# Nanobody variants against a gammaproteobacterial DNA-binding protein

The target was a DNA-binding protein from Gammaproteobacteria: MSHTINDPAAILASALAHHRDGLDPELIELPESAVFPHLIPAQPSTARKSRVTGTLLGKPTPPFVKRGRSVRYRLKDVLDWLADGDAYGNTAEACLAGGAHGDA

The starting nanobody, numbered sequentially rather than by an antibody scheme: EVQLLESGGGEVQPGGSLRLSCAASGFTGRLIVDSWYRQAPGKQREWVSIILFTGSILYAESVKGRFTISRDNAKNTLYLQMSSLRAEDTAVYYCAREDLSNYRRPGGRLSYWGQGTLVTVKP

All structures and binding outcomes here were computed, not measured.

## Step 1: F53Y+R104M

In the starting binder, F53 in CDR2 rested against target L39 and L82, while R104 in CDR3 hydrogen-bonded to the backbone of target D80. The binder bearing F53Y+R104M was predicted to stick about as well as the start, which remained the current lead. Y53 traded target L82 for a hydrogen bond to the L39 backbone, and M104 touched target A83. Gains and losses may have cancelled.

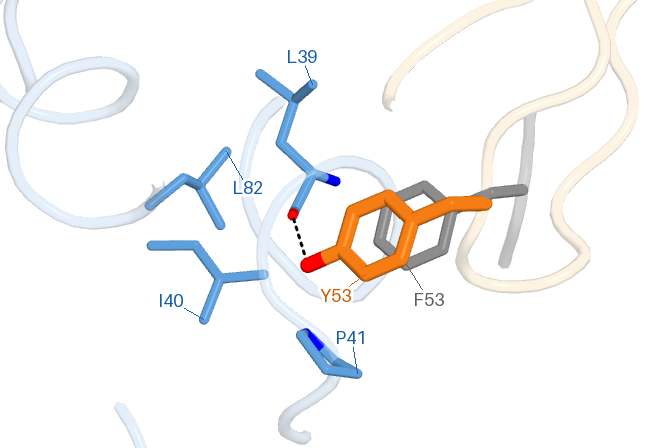
F53Y near target L39, I40, P41 and L82, with the old side chain gray, the new one orange and target residues blue. Dashes in these pictures mark polar contacts in a single prediction; a bond that most other predictions lack is treated as absent in the text.

## Step 2: L110N

Binder L110, in CDR3, lay against target H19 and L79. The modeled complex suggested that L110N tightened binding, and this variant became the current lead. N110 hydrogen-bonded to target H19, so a polar amide probably suited that histidine better than a hydrocarbon did. Elsewhere, binder L31 and I32 picked up target L96 and Y88.

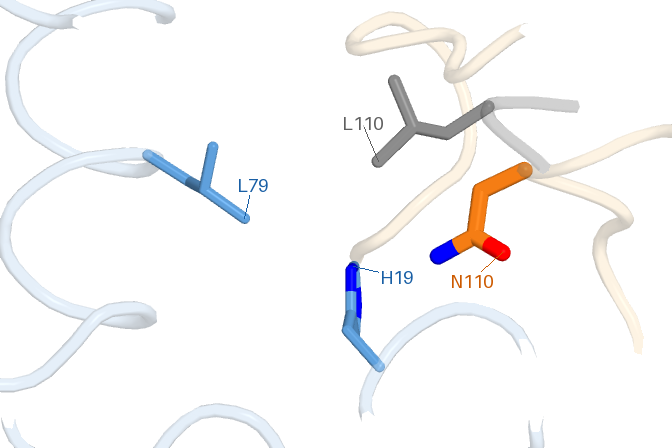
L110N beside target H19 and L79.

## Step 3: S35Q

Binder S35, in CDR1, hydrogen-bonded to target R20. S35Q had a roughly neutral influence on predicted binding and was not kept. The pose shifted, and Q35 leaned on target L16 instead. That contact, with a regained hydrogen bond from binder R30 to the target L82 backbone, may have offset the loss.

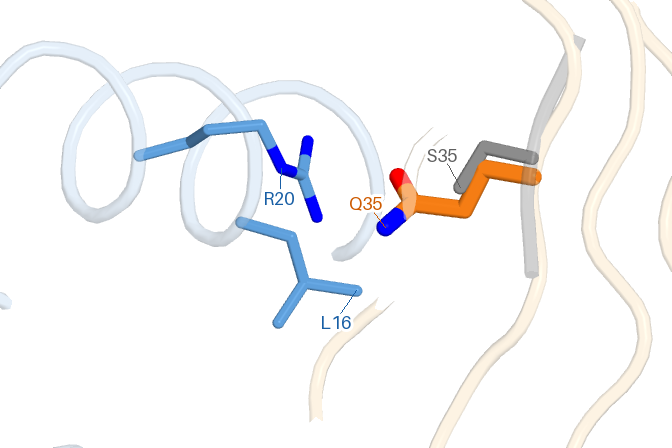
S35Q with target L16 and R20.

## Step 4: S56N

Binder S56, in CDR2, nestled against target H38 and hydrogen-bonded to it. With S56N, predicted binding stayed about level, so serine remained. N56 preserved the hydrogen bond despite a shifted pose, suggesting that either small polar side chain could serve this histidine.

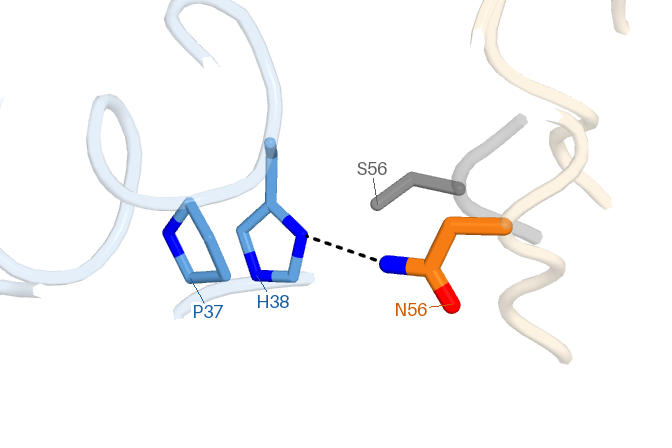
S56N next to target P37 and H38.

## Step 5: E98Y

Binder E98, in CDR3, formed a salt bridge with target R20 and a hydrogen bond with H19. The E98Y binder was expected to stick worse than the current lead and was dropped. Y98 lay against target H19 without either polar interaction, the pose moved, and binder S35 lost its bond to target R20. The bulky ring may have fitted poorly beside this helix.

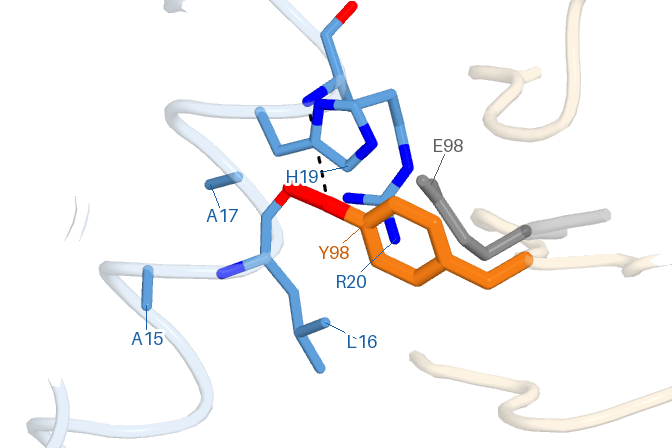
E98Y among target L16, H19 and R20.

## Step 6: G55Y

Binder G55, in CDR2, only grazed target C95. Modeling suggested that G55Y loosened binding relative to the current lead, so glycine stayed. Y55 made fuller contact with target C95, but binder L31 and N73 both let go of target L96. Making room for the ring perhaps cost more than its contact returned.

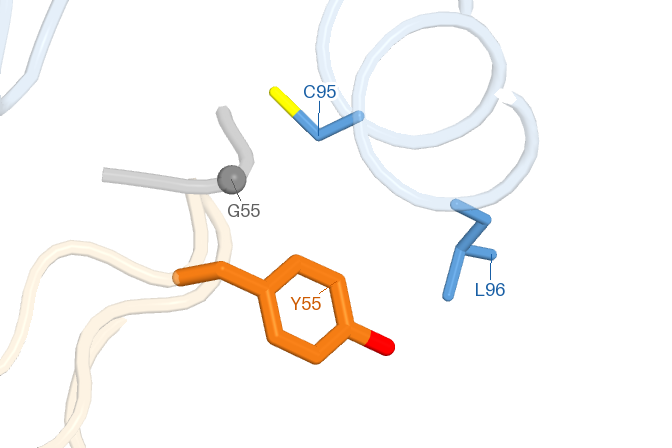
G55Y beside target C95 and L96.

## Step 7: S35R

This substitution replaced the binder serine that hydrogen-bonded to target R20. S35R strongly disfavored predicted binding and was discarded. R35 pressed against target R20, bringing positive charges together, and in the shifted pose binder V33 lost target L16. Repulsion plus bulk was the likely cause, since uncharged glutamine had been tolerated here.

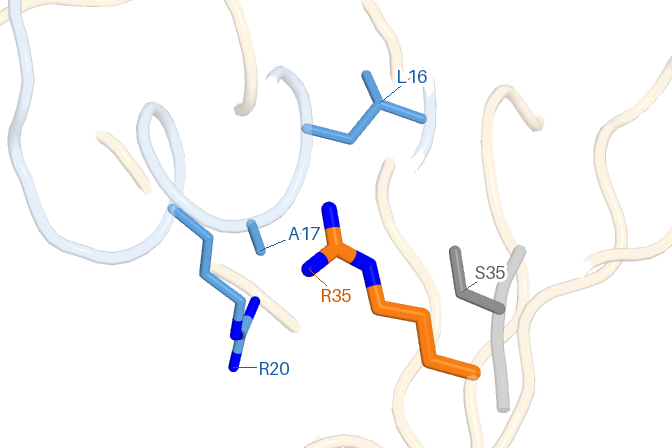
S35R with target L16, A17 and R20.

## Step 8: D34M+F53P

Binder D34, in CDR1, had no lasting partner on the target, whereas F53 now touched target L82, Y88, T91 and A92. With D34M+F53P, computed binding went down, and the current lead stood. Neither new residue held a contact, and the pose changed. Proline may have distorted CDR2, or methionine may have unsettled CDR1; their effects could not be separated.

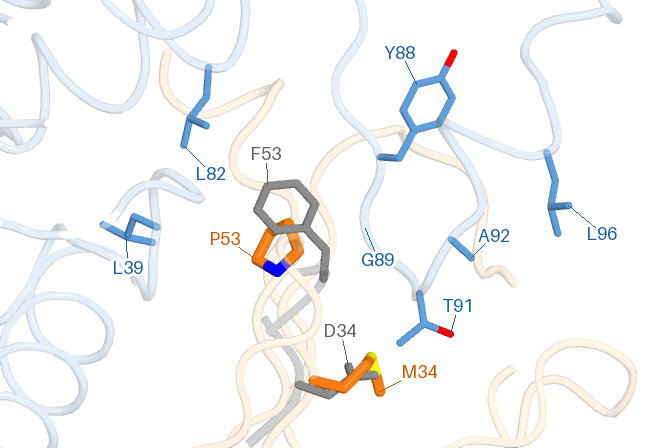
D34M+F53P with target L39, L82, Y88, T91 and A92.

## Step 9: Y103W

Binder Y103, in CDR3, sat against target L79 and D80, hydrogen-bonding to their backbones and the D80 side chain. The Y103W binder was predicted to hold about as well as the current lead and was not adopted. W103 kept a bond to target D80 and touched P25, K76 and L79. An aromatic ring with a hydrogen-bond donor seemed adequate in either form.

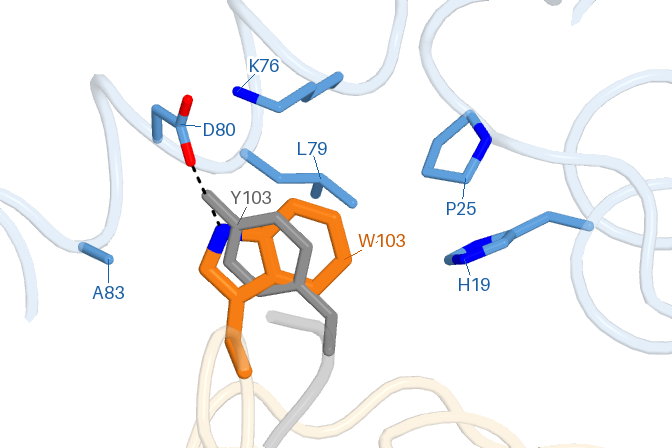
Y103W among target P25, K76, L79 and D80.

## Step 10: L52F

Binder L52, in CDR2, contacted target H38 and L39. The modeled complex suggested that L52F left binding essentially unchanged, and leucine was retained. F52 kept those partners and added target L12, but contacts with target Y88 and L96 disappeared elsewhere. The site apparently accepted either hydrophobic side chain.

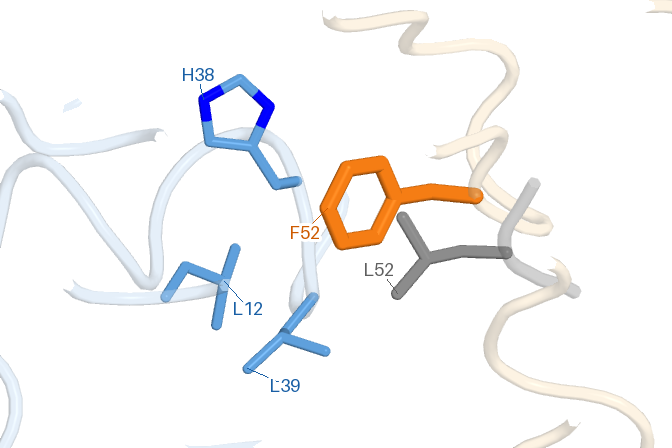
L52F near target L12, H38 and L39.

## Step 11: S35N+S56R

Binder S35 and S56 hydrogen-bonded to target R20 and H38, respectively. S35N+S56R disfavored modeled binding, so both serines stayed. In a shifted pose, R56 still bonded to target H38 and also reached P37, while N35 merely brushed target R20. Unlike Q35 earlier, N35 gained no replacement contact, which might explain the decline, although R56 could also have contributed.

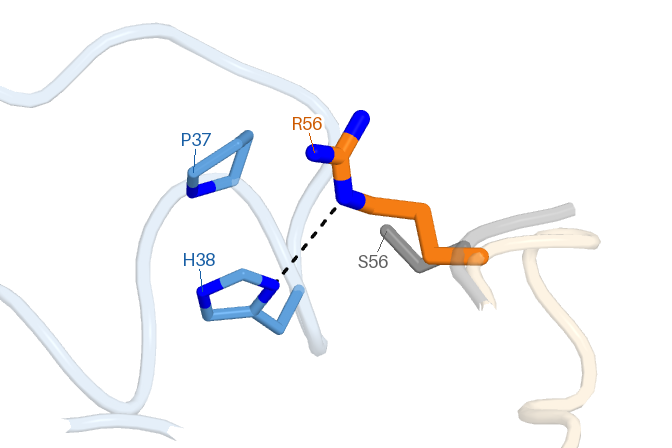
S56R beside target P37 and H38.

## Step 12: T54A+S56T

Binder T54, in CDR2, hydrogen-bonded to the target H38 backbone and touched P41 and T91; binder S56 also engaged H38. With T54A+S56T, predicted binding fell sharply, and the pair was rejected. The pose moved, and T56 reproduced the serine's contacts, but A54 scarcely reached target H38. Losing the threonine's hold on the backbone was the likelier cause, though it was not isolated.

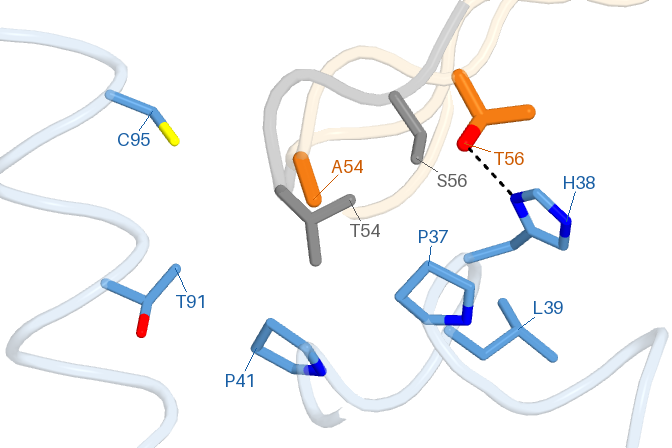
T54A+S56T with target P37, H38, P41 and T91.

## Step 13: F53N+R104H

Binder F53 lay against target L82, Y88, T91 and A92, and binder R104 formed salt bridges with target D80 and D84. The binder bearing F53N+R104H was predicted to stick better than the current lead and replaced it. N53 made no persistent contact, and H104 rested on target A83, which hardly explained the gain. It may have arisen elsewhere, as binder R30 and I32 engaged target L82 and binder E98 met target L16.

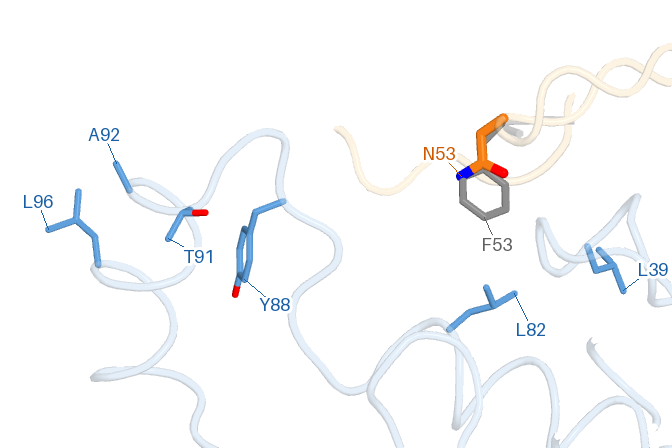
F53N with target L39, L82, Y88, T91 and A92.

## Step 14: T54K

Binder T54 now hydrogen-bonded to the backbones of target P37 and H38 and fitted against the loop from H38 to P41. Modeling suggested that T54K greatly loosened binding, so threonine stayed. K54 found no stable partner, and binder S56 lost its close fit against target H38. A long, charged side chain probably could not replace a short one presenting a hydroxyl to the backbone.

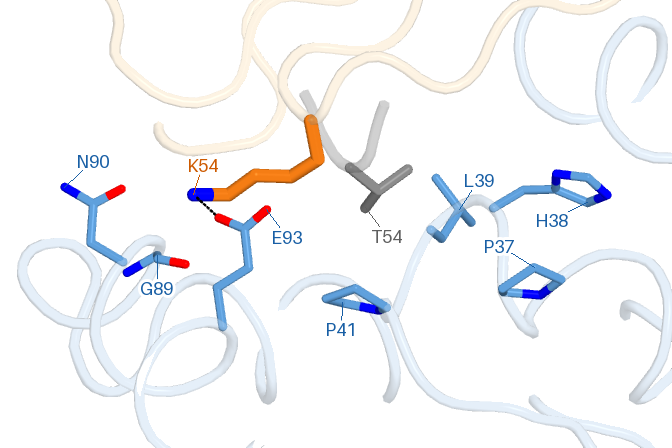
T54K near target P37, H38, L39 and P41.

## Step 15: E98I+H104A

Binder E98 touched target L16 and formed a salt bridge with R20, while binder H104 lay on target A83. E98I+H104A disfavored predicted binding and was set aside. I98 still touched target L16 and R20 but could not pair charges, A104 lost target A83, and the pose shifted. Either substitution could have been responsible.

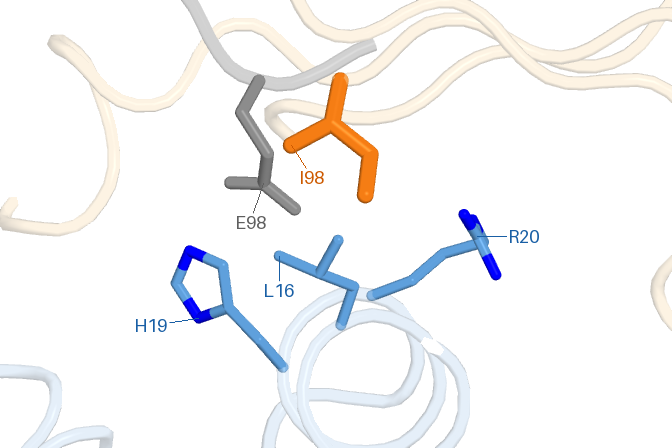
E98I beside target L16, H19 and R20.

## Step 16: E98L+S111G

Both binder positions, in CDR3, met target R20: E98 through its salt bridge and S111 by resting against it. With E98L+S111G, predicted binding went up, making this variant the current lead. L98 only skimmed target L16, H19, R20 and L79, and G111 hardly met R20, but the backbone of binder R97 gained a hydrogen bond to that arginine. Glycine may have let the loop settle differently, though neither substitution was tested alone.

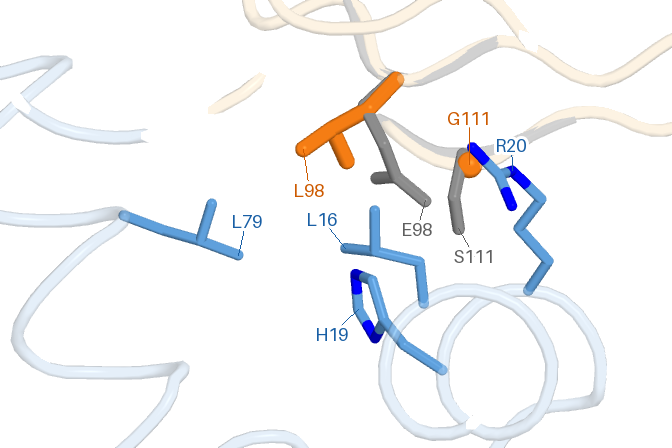
E98L+S111G near target L16, H19, R20 and L79, with the old binder laid onto the new pose.

## Step 17: R30Y+Y103F

Binder R30, in CDR1, hydrogen-bonded to the target L82 backbone; binder Y103 bonded to target D80 and touched L79 and A83. The R30Y+Y103F binder was expected to stick far worse than the current lead and was not kept. In a shifted pose, Y30 touched target A87 and F103 touched target P25 and L79. Neither retained its hydrogen bond, which probably loosened this edge of the modeled interface.

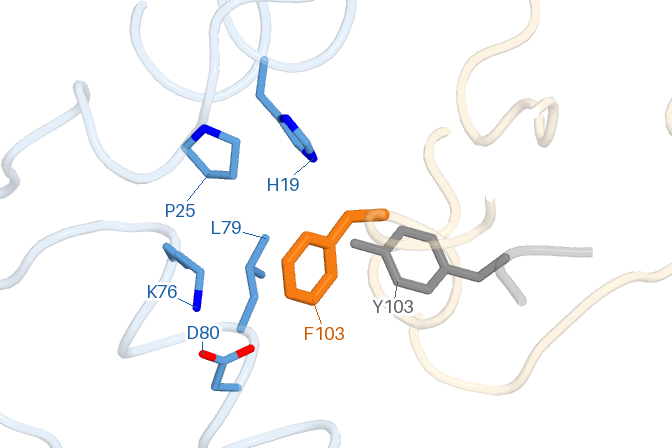
Y103F near target P25, L79 and D80, with the old binder laid onto the new pose.

## The resulting design

The best design came from step 16 and carried F53N+E98L+R104H+N-terminally unchanged framework, together with L110N and S111G. It was predicted to bind far better than the start, through a confidently modeled interface.

Its sequence: EVQLLESGGGEVQPGGSLRLSCAASGFTGRLIVDSWYRQAPGKQREWVSIILNTGSILYAESVKGRFTISRDNAKNTLYLQMSSLRAEDTAVYYCARLDLSNYHRPGGRNGYWGQGTLVTVKP

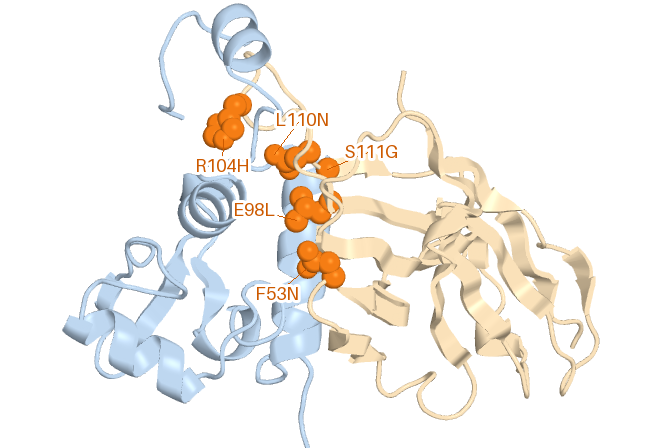
The final complex, with the target pale blue, the binder pale orange and side chains differing from the start as orange spheres.

## What this target wants from a binder

At the target's P37–P41 loop, the predictions favored binder T54, whose hydroxyl could reach the backbone; both variants lacking it fared far worse. Around it, they supported a hydrophobic residue at 52, glycine over tyrosine at 55, and a small hydrogen-bonding residue at 56.

Along the target helix from A9 to D21, binder V33, Y37, W47, I50 and W113 covered nonpolar surface, though none was varied. The predictions favored asparagine at binder 110, facing target H19, and an uncharged serine or glutamine at 35. Target R20 did not require a salt bridge: binder L98 with G111 ranked above glutamate with serine.

Near target L79–A83, the predictions supported binder R30 together with an aromatic hydrogen-bond donor at 103, while L100 supplied nonpolar contact. Binder H104 was favored as a pair with N53.

The changes to avoid, as modeled, were positive charge beside target R20, tyrosine at binder 55 or 98, and removing the hydrogen bonds made by T54 or by R30 and Y103 together.